# Mutating a minibinder against a DUF3127 protein

The target is a DUF3127 domain-containing protein from Prevotellaceae.

Target sequence: MANTMTGRVLLIGNVEEIPSKSGGEPFKKRVVVLNCTHSNFGEVYENYPSFEFSGKHVDDPADFAVGEIVTISFALQGTKYQKSANDPVKYFNTISGYKIEKYQRGGQTQQQAPPPPQPQGVQSPAPQPGKDDDLPF

Starting binder sequence: SEAEEDALIYKAFLQMLEQLIHQLVEGAGEDEADVRRDYGENLDNYWESKKRKMKAFIKAEDAAEAAQ

Structure prediction before any mutation:
């Protein structure tokens, strides 16, 4: 089952390199943020998902620019952490992009893409303020 | 202890990696042997990146809970 999200590119982050301790190739990653905001009956539903491209996929976004309408294929991993049985469980999500392609659906209308019916999908993690995977500092 | 925390985070990292590999194979149609080799060759680097992110998240969550 493929997970996809279509939106207008809002940010293409710089490639971050993490050096290998063994002297091999560095691990590379970058973030892409889409603007998936849509309007329905005059109400605006803002949506700014971020996707981490890494490894052999890190260069996939390089051919795209802010403002383009693209479809990102992604995988979502959820993990949990609990320091001890008496501590709260913390849940951590990772959203990994593995394909980005120009949106080319049917003609040249401006797309406020209606959401296709989607299976239980990706939620941007974190109602948390200011923390996400695209800001490593 | 920090060593105990790192071990718990590493277990979560391995579970995430197995899920990612599964999703790349099933969803993206990638070859499993190739995917496992690619992430295996960079396992230490990938672990260091995710460890840093997971520790930062845990610290922020703990601070938010303490502020309540």
């Amino acid at each position: 089952m493929a997970n996809t999200m279509t939106g207008r590119v809002l940010l293409i982050g710089n490639v971050e390199e993490i050096p290998s301790k063994s002297g091999g190739e560095p691990f590379k990653k970058r973030v892409v943020v889409l603007n998936c905001t849509h309007s329905n009956f005059g109400e605006v539903y803002e949506n700014y998902p971020s996707f981490e491209f890494s490894g052999k996929h890190v260069d996939d976004p390089a051919d795209f620019a802010v403002g383009e309408i693209v479809t990102i294929s992604f995988a979502l991993q959820g993990t949990k952490y609990q320091k001890s049985a008496n501590d709260p469980v913390k849940y951590f999500n990772t959203i990994s992009g593995y394909k980005i392609e120009k949106y080319q659906r049917g003609g040249q209308t401006q797309q406020q893409a209606p959401p296709p019916p989607q299976p239980q999908g990706v939620q941007s993690p974190a109602p948390q303020p200011g923390k996400d995977d695209d800001l490593p500092f | 202890s920090e060593a105990e925390e790192d071990a718990l985070i590493y277990k979560a990292f391995l579970q995430m990696l197995e899920q990612l590999i599964h999703q790349l194979v099933e969803g993206a149609g990638e070859d499993e042997a190739d995917v496992r080799r690619d992430y295996g060759e960079n396992l230490d680097n990938y672990w260091e990146s995710k460890k840093r992110k997971m520790k930062a998240f845990i610290k922020a969550e703990d601070a938010a809970e303490a502020a309540q």

All structures and effects on binding described here are computational predictions, not laboratory measurements.

## Trial 1: Asn45Ala

Asn45, in the binder's second helix, rests against target Ser20 and Phe27 and hydrogen-bonds to the backbone of target Glu25. With alanine here, predicted binding is stronger. Ala45 gives up that bond but adds contact with target Ile18, while binder Asp44 gains hydrogen bonds to target Ser20 and Ser22. The smaller side chain probably lets this target loop settle closer. The mutation is kept.

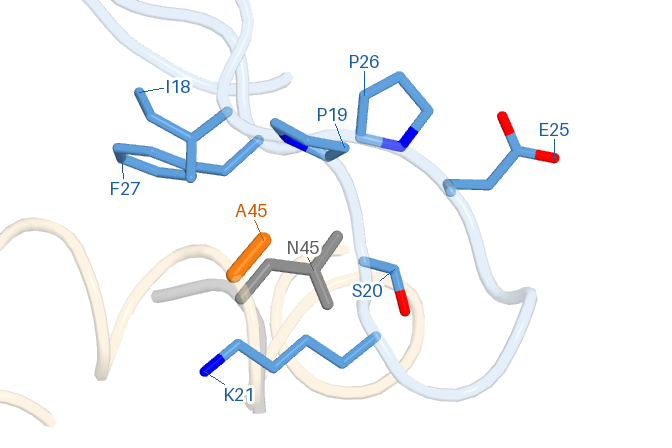
Asn45Ala, with the old side chain gray, the new one orange, and target residues including Ile18, Ser20 and Phe27 blue. Only one of the repeated predictions is pictured each time, with dashes for its possible hydrogen bonds; the text follows the consensus of the predictions, so the two can differ.

## Trial 2: Glu41Lys

Binder Glu41, a turn earlier, only grazes target Gly24 and Glu25. Lysine in its place is predicted to stabilize the complex. Lys41 lies against target Glu25, and their backbones form a hydrogen bond. Removing a negative charge near that glutamate may ease the approach. Lys41 is carried forward.

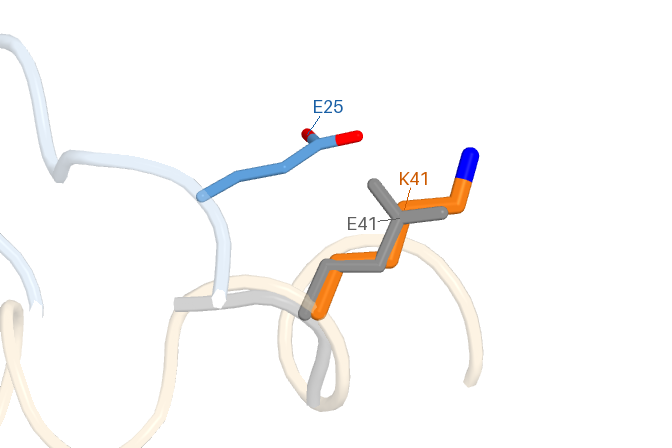
Glu41Lys beside target Glu25.

## Trial 3: Ala28Gly

Ala28, in the binder's first helix, touches target Tyr98. On mutation to glycine, predicted binding is essentially unchanged. Gly28 scarcely reaches the ring, suggesting that the methyl contact contributes little. Alanine stays.

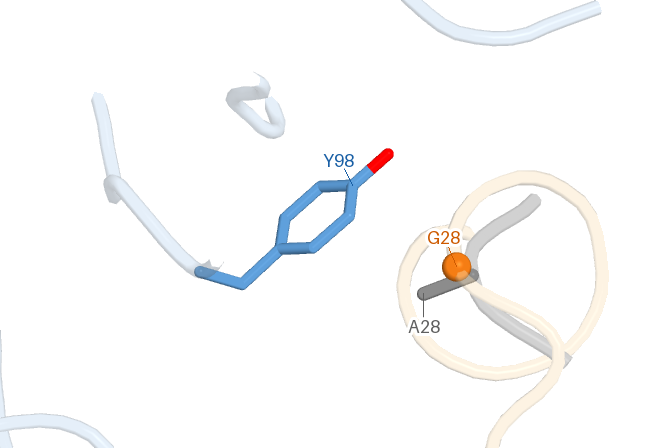
Ala28Gly beside target Tyr98.

## Trial 4: Ala45Leu and Asp62Met

Binder Ala45 nestles among target Ile18, Ser20, Pro26 and Phe27, while binder Asp62 forms a salt bridge with target Lys90. With leucine and methionine, respectively, computed binding goes down sharply. No reliable bound arrangement emerges, so new contacts cannot be assigned. Crowding at position 45, loss of the charge pair, or both could be responsible. Neither mutation is kept.

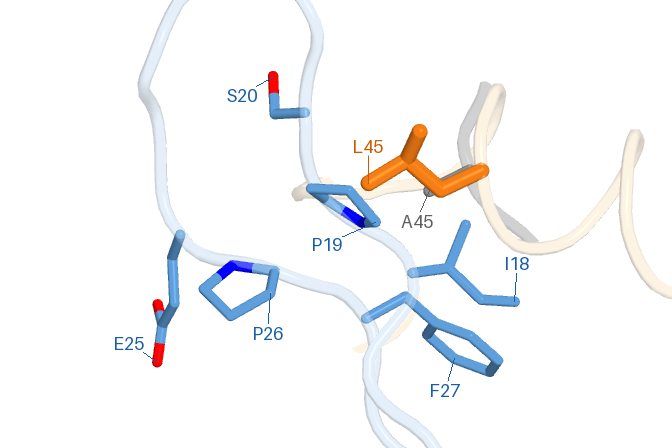
Ala45Leu among target Ile18, Ser20, Pro26 and Phe27.

## Trial 5: Gln23Leu and Glu30Trp

Binder Gln23 hydrogen-bonds to target Gln77 and the Leu76 backbone. Glu30, in the binder's connecting loop, makes a salt bridge with target Lys56 and a hydrogen bond with His57. Substituting leucine and tryptophan is predicted to be damaging. Leu23 touches target Ala75 and Tyr98, and Trp30 lies against Lys56 and His57. Nonpolar contact seems a poor exchange for the polar bonds, although the two effects cannot be separated. Both mutations are dropped.

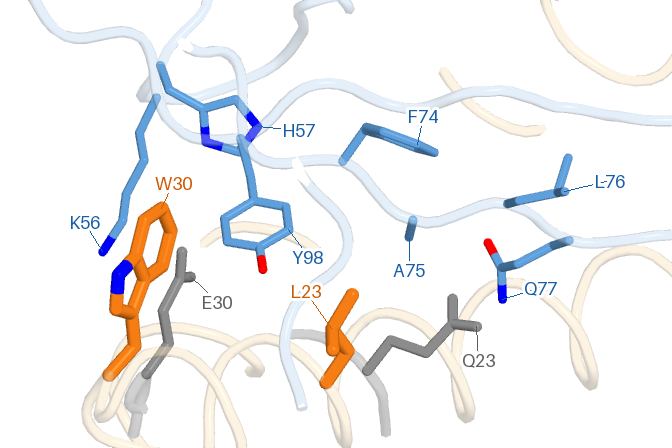
Gln23Leu and Glu30Trp with target Lys56, His57, Ala75, Leu76, Gln77 and Tyr98.

## Trial 6: Asn42Tyr

Asn42, on the binder's second helix, contacts target Glu25 and Phe27. Tyrosine is predicted to be tolerated, without clear benefit. It retains both neighbors and reaches target Gly55, while gains and losses elsewhere may cancel. The best design so far keeps asparagine.

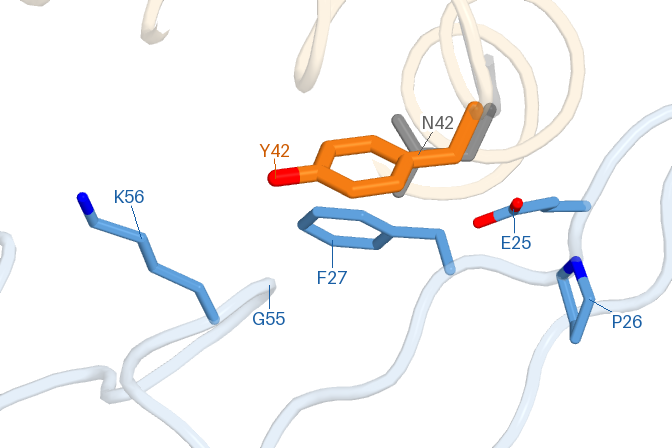
Asn42Tyr near target Glu25, Phe27 and Gly55.

## Trial 7: Ala28Leu

Binder Ala28, against target Tyr98, now becomes leucine. Predicted binding is much weaker. Leu28 reaches target Tyr98 and Lys99, but along the same helix Met16, Leu20 and Gln23 lose contacts with target Thr79, Gln77 and Leu76, respectively. Since glycine is tolerated, the likely problem is bulk that levers the helix off this strand. Alanine is retained.

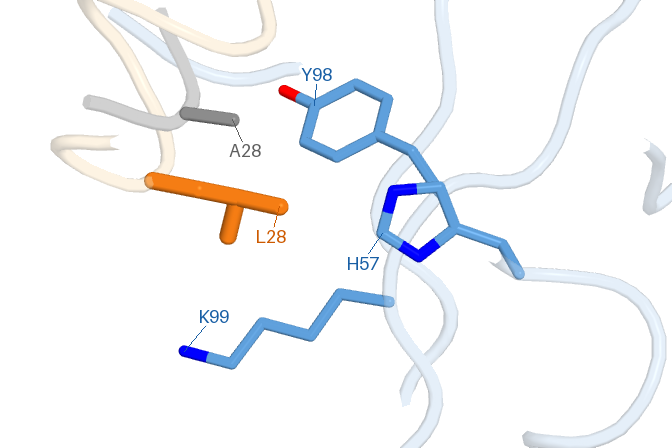
Ala28Leu with target His57, Tyr98 and Lys99.

## Trial 8: Glu30Leu and Ser49Phe

Leucine replaces binder Glu30, the partner of target Lys56 and His57. Phenylalanine replaces binder Ser49, which touches target Ile18 and Phe27 and hydrogen-bonds to Lys29. The pair is predicted to destabilize the complex greatly and is discarded. Leu30 makes no lasting target contact, while Phe49 lies against serine's former neighbors without the hydrogen bond. The cost may come from the lost Glu30 interactions, the bulky ring, or both.

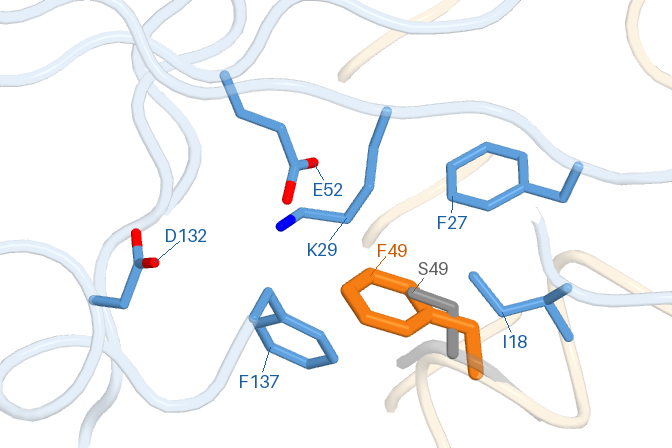
Ser49Phe near target Ile18, Phe27 and Lys29.

## Trial 9: Asp44Leu and Lys53Arg

Binder Asp44 hydrogen-bonds to the target loop at Ser20, Lys21 and Ser22. Binder Lys53 pairs with target Glu52 but also sits near the like charge of target Lys29. With leucine and arginine, predicted binding is reduced. Leu44 disengages from the loop, and Arg53 keeps both charged neighbors while touching target Asp133. Losing the loop's hydrogen bonds is a plausible cause, though arginine may contribute. Neither is adopted.

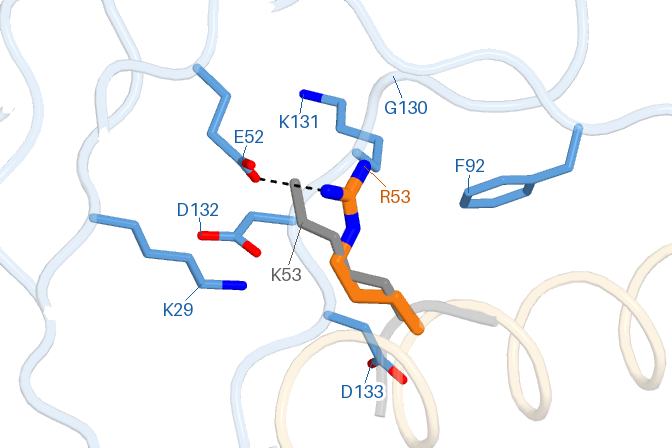
Lys53Arg with target Lys29, Glu52 and Asp133.

## Trial 10: Lys53Glu

This mutation reverses the charge of binder Lys53, beside target Lys29 and Glu52. Computed binding goes up. Glu53 forms a salt bridge with Lys29, at the price of a like charge near Glu52. Of the two target charges, Lys29 apparently matters more here. Glu53 joins the best design so far.

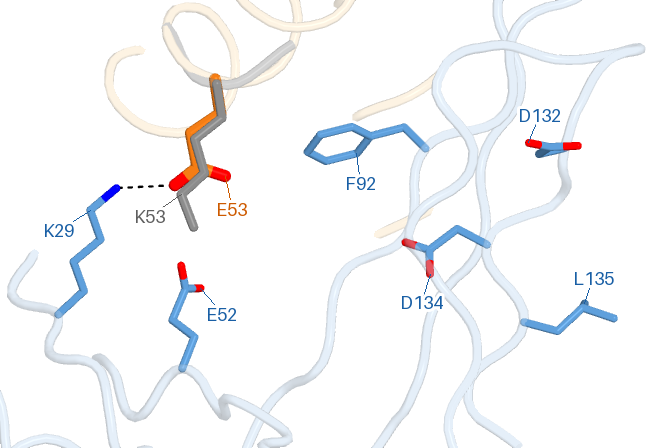
Lys53Glu with target Lys29, Glu52 and Phe92.

## Trial 11: Asn42Ser

Serine shortens binder Asn42, next to target Glu25 and Phe27. Predicted binding is about the same. Both contacts persist, and together with the tyrosine result this suggests that size matters little here. Asparagine remains.

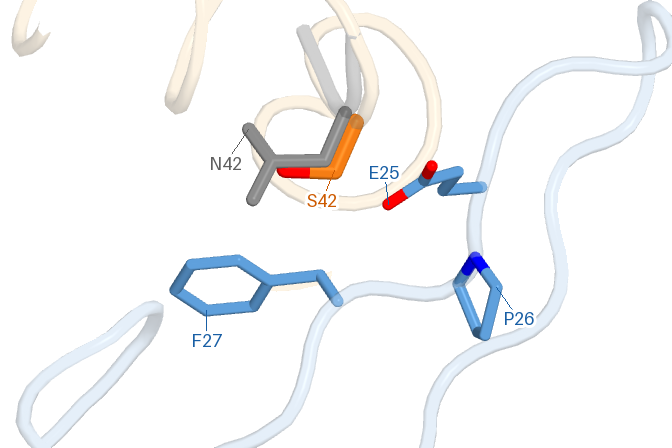
Asn42Ser near target Glu25, Pro26 and Phe27.

## Trial 12: Ser49Pro

Binder Ser49, which touches target Ile18 and Phe27 and hydrogen-bonds to Lys29, becomes proline. The mutation is predicted to be tolerated, even though proline often distorts helices. Pro49 rests against Ile18 and Lys29, so the hydrogen bond appears dispensable, at least with a compact replacement. With no clear gain, serine stays.

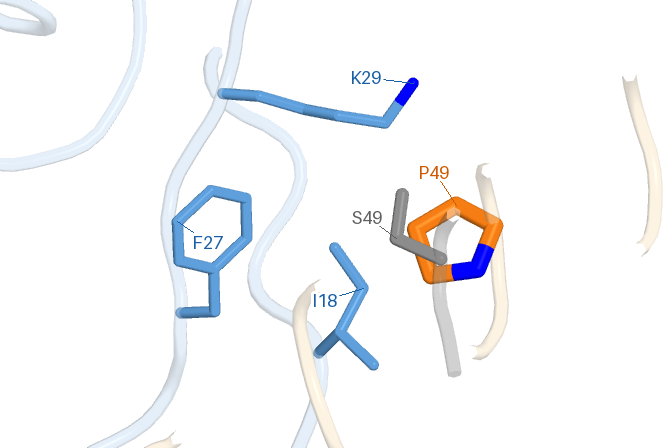
Ser49Pro beside target Ile18, Phe27 and Lys29.

## Trial 13: Ile58Leu

Late in the binder's second helix, Ile58 lies against target Tyr81 and Lys90. Leucine leaves predicted binding practically unchanged. It meets the same residues, so either hydrophobic shape seems to fit. Isoleucine is retained.

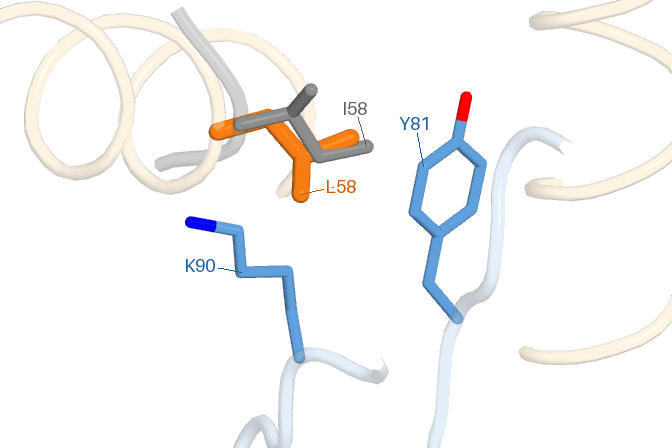
Ile58Leu with target Tyr81 and Lys90.

## Trial 14: Glu53Arg

Arginine replaces binder Glu53, the salt-bridge partner of target Lys29. Predicted binding is weaker. Arg53 only brushes target Lys29, Glu52 and Phe92, and the bridge is gone. This supports the inference that position 53 benefits from a negative charge, and glutamate stays.

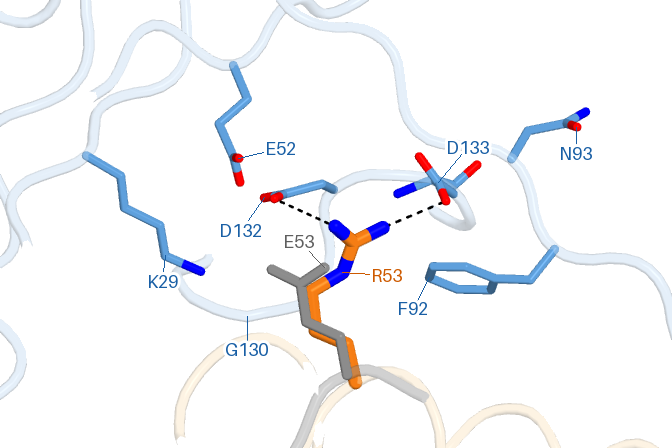
Glu53Arg near target Lys29, Glu52 and Phe92.

## Trial 15: Asn42Lys and Tyr46Asn

Binder Asn42 and Tyr46 both touch target Phe27, and Asn42 also meets target Glu25. Changing them to lysine and asparagine is predicted to destabilize the complex. The new residues keep those partners, but binder Ala45 loses target Ser20, and binder Lys50 loses its hydrogen bond to target Thr94. Position 42 accepts other residues, which casts suspicion on the missing aromatic ring, but neither mutation is tested alone. Both are set aside.

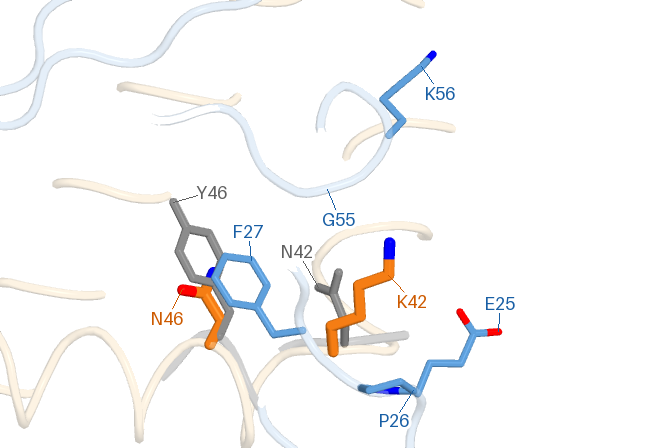
Asn42Lys and Tyr46Asn near target Glu25, Pro26 and Phe27.

## Trial 16: Glu65Ala

Near the binder's C terminus, Glu65 makes only glancing contact with target Pro88 and Lys90. Trimming it to alanine is predicted to be roughly neutral. Ala65 has no persistent target contact, consistent with a peripheral position. The mutation is not carried forward.

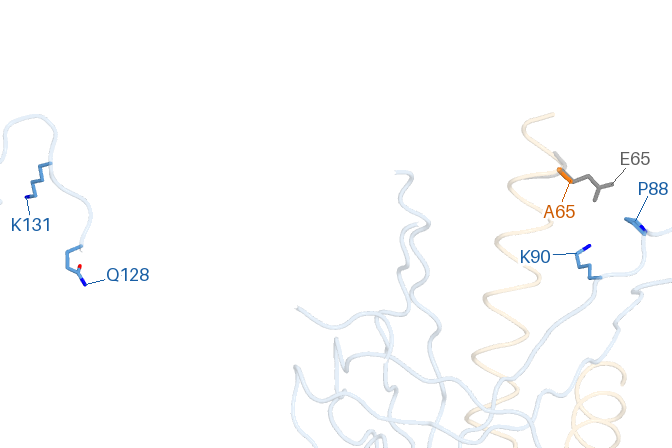
Glu65Ala near target Pro88 and Lys90.

## Trial 17: Tyr46Trp

Tryptophan enlarges the ring of binder Tyr46, which lies against target Phe27. Computed binding goes down. Trp46 still touches Phe27, so the contacts do not explain the result, though the larger ring may fit less well. Tyrosine remains.

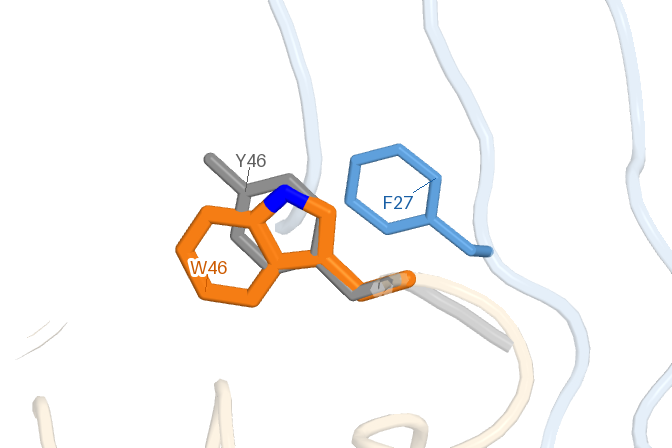
Tyr46Trp beside target Phe27.

## Trial 18: Ala12Asn and Lys50Tyr

Ala12, in the binder's first helix, hardly reaches target Thr79 and Lys80. Lys50, in the second, touches target Phe92 and hydrogen-bonds to Thr94. Introducing asparagine and tyrosine together is predicted to be advantageous. Asn12 hydrogen-bonds to Thr79 and the Lys80 backbone, while Tyr50 rests against Phe92 without the Thr94 bond. New polar bonds, aromatic packing, or both may supply the gain. Both mutations are kept.

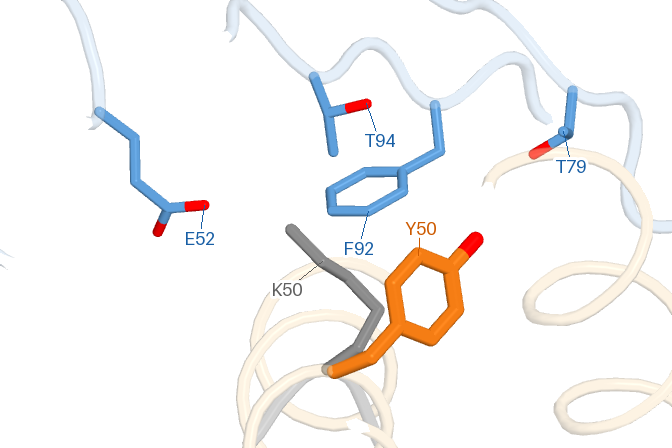
Lys50Tyr with target Glu52, Thr79, Phe92 and Thr94.

## The design with Ala12Asn, Glu41Lys, Asn45Ala, Lys50Tyr and Lys53Glu

The best design overall carries these five mutations, and its predicted binding is much stronger than that of the starting binder.

Final sequence: SEAEEDALIYKNFLQMLEQLIHQLVEGAGEDEADVRRDYGKNLDAYWESYKREMKAFIKAEDAAEAAQ

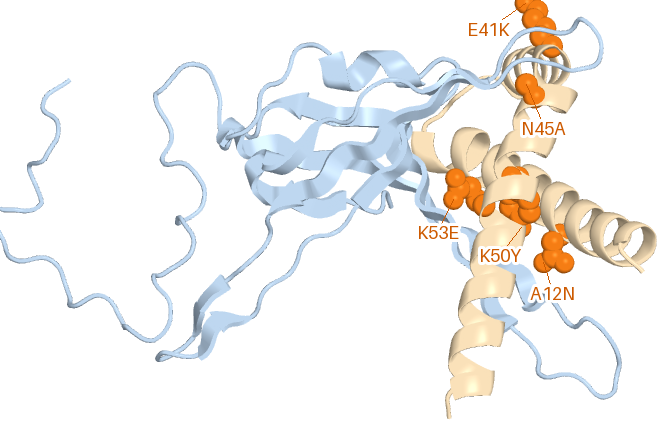
The final complex, with the target pale blue, the binder pale orange and the mutated side chains as orange spheres.

## What this target wants from a binder

Along the binder's second helix, the predictions favor a small residue, alanine, at 45 against target Ser20, Pro26 and Phe27. They also favor lysine over glutamate at 41 beside target Glu25, tyrosine over tryptophan at 46, and glutamate at 53 opposite target Lys29. In the first helix, they favor a small residue at 28, which seems to let binder Met16, Leu20 and Gln23 stay against the target strand.

Paired mutations give less certain support to hydrogen-bonding side chains at binder positions 12, 23 and 44, glutamate at 30 facing target Lys56 and His57, and tyrosine at 50 against target Phe92. Binder positions 42 and 65 appear more permissive, 49 accepts serine or proline, and 58 accepts isoleucine or leucine.

The predictions argue against bulk at 28 and positive charge at 53. More tentatively, they disfavor large residues at 45 and 49, and hydrophobic replacements for the polar contacts at 23, 30, 44 and 62.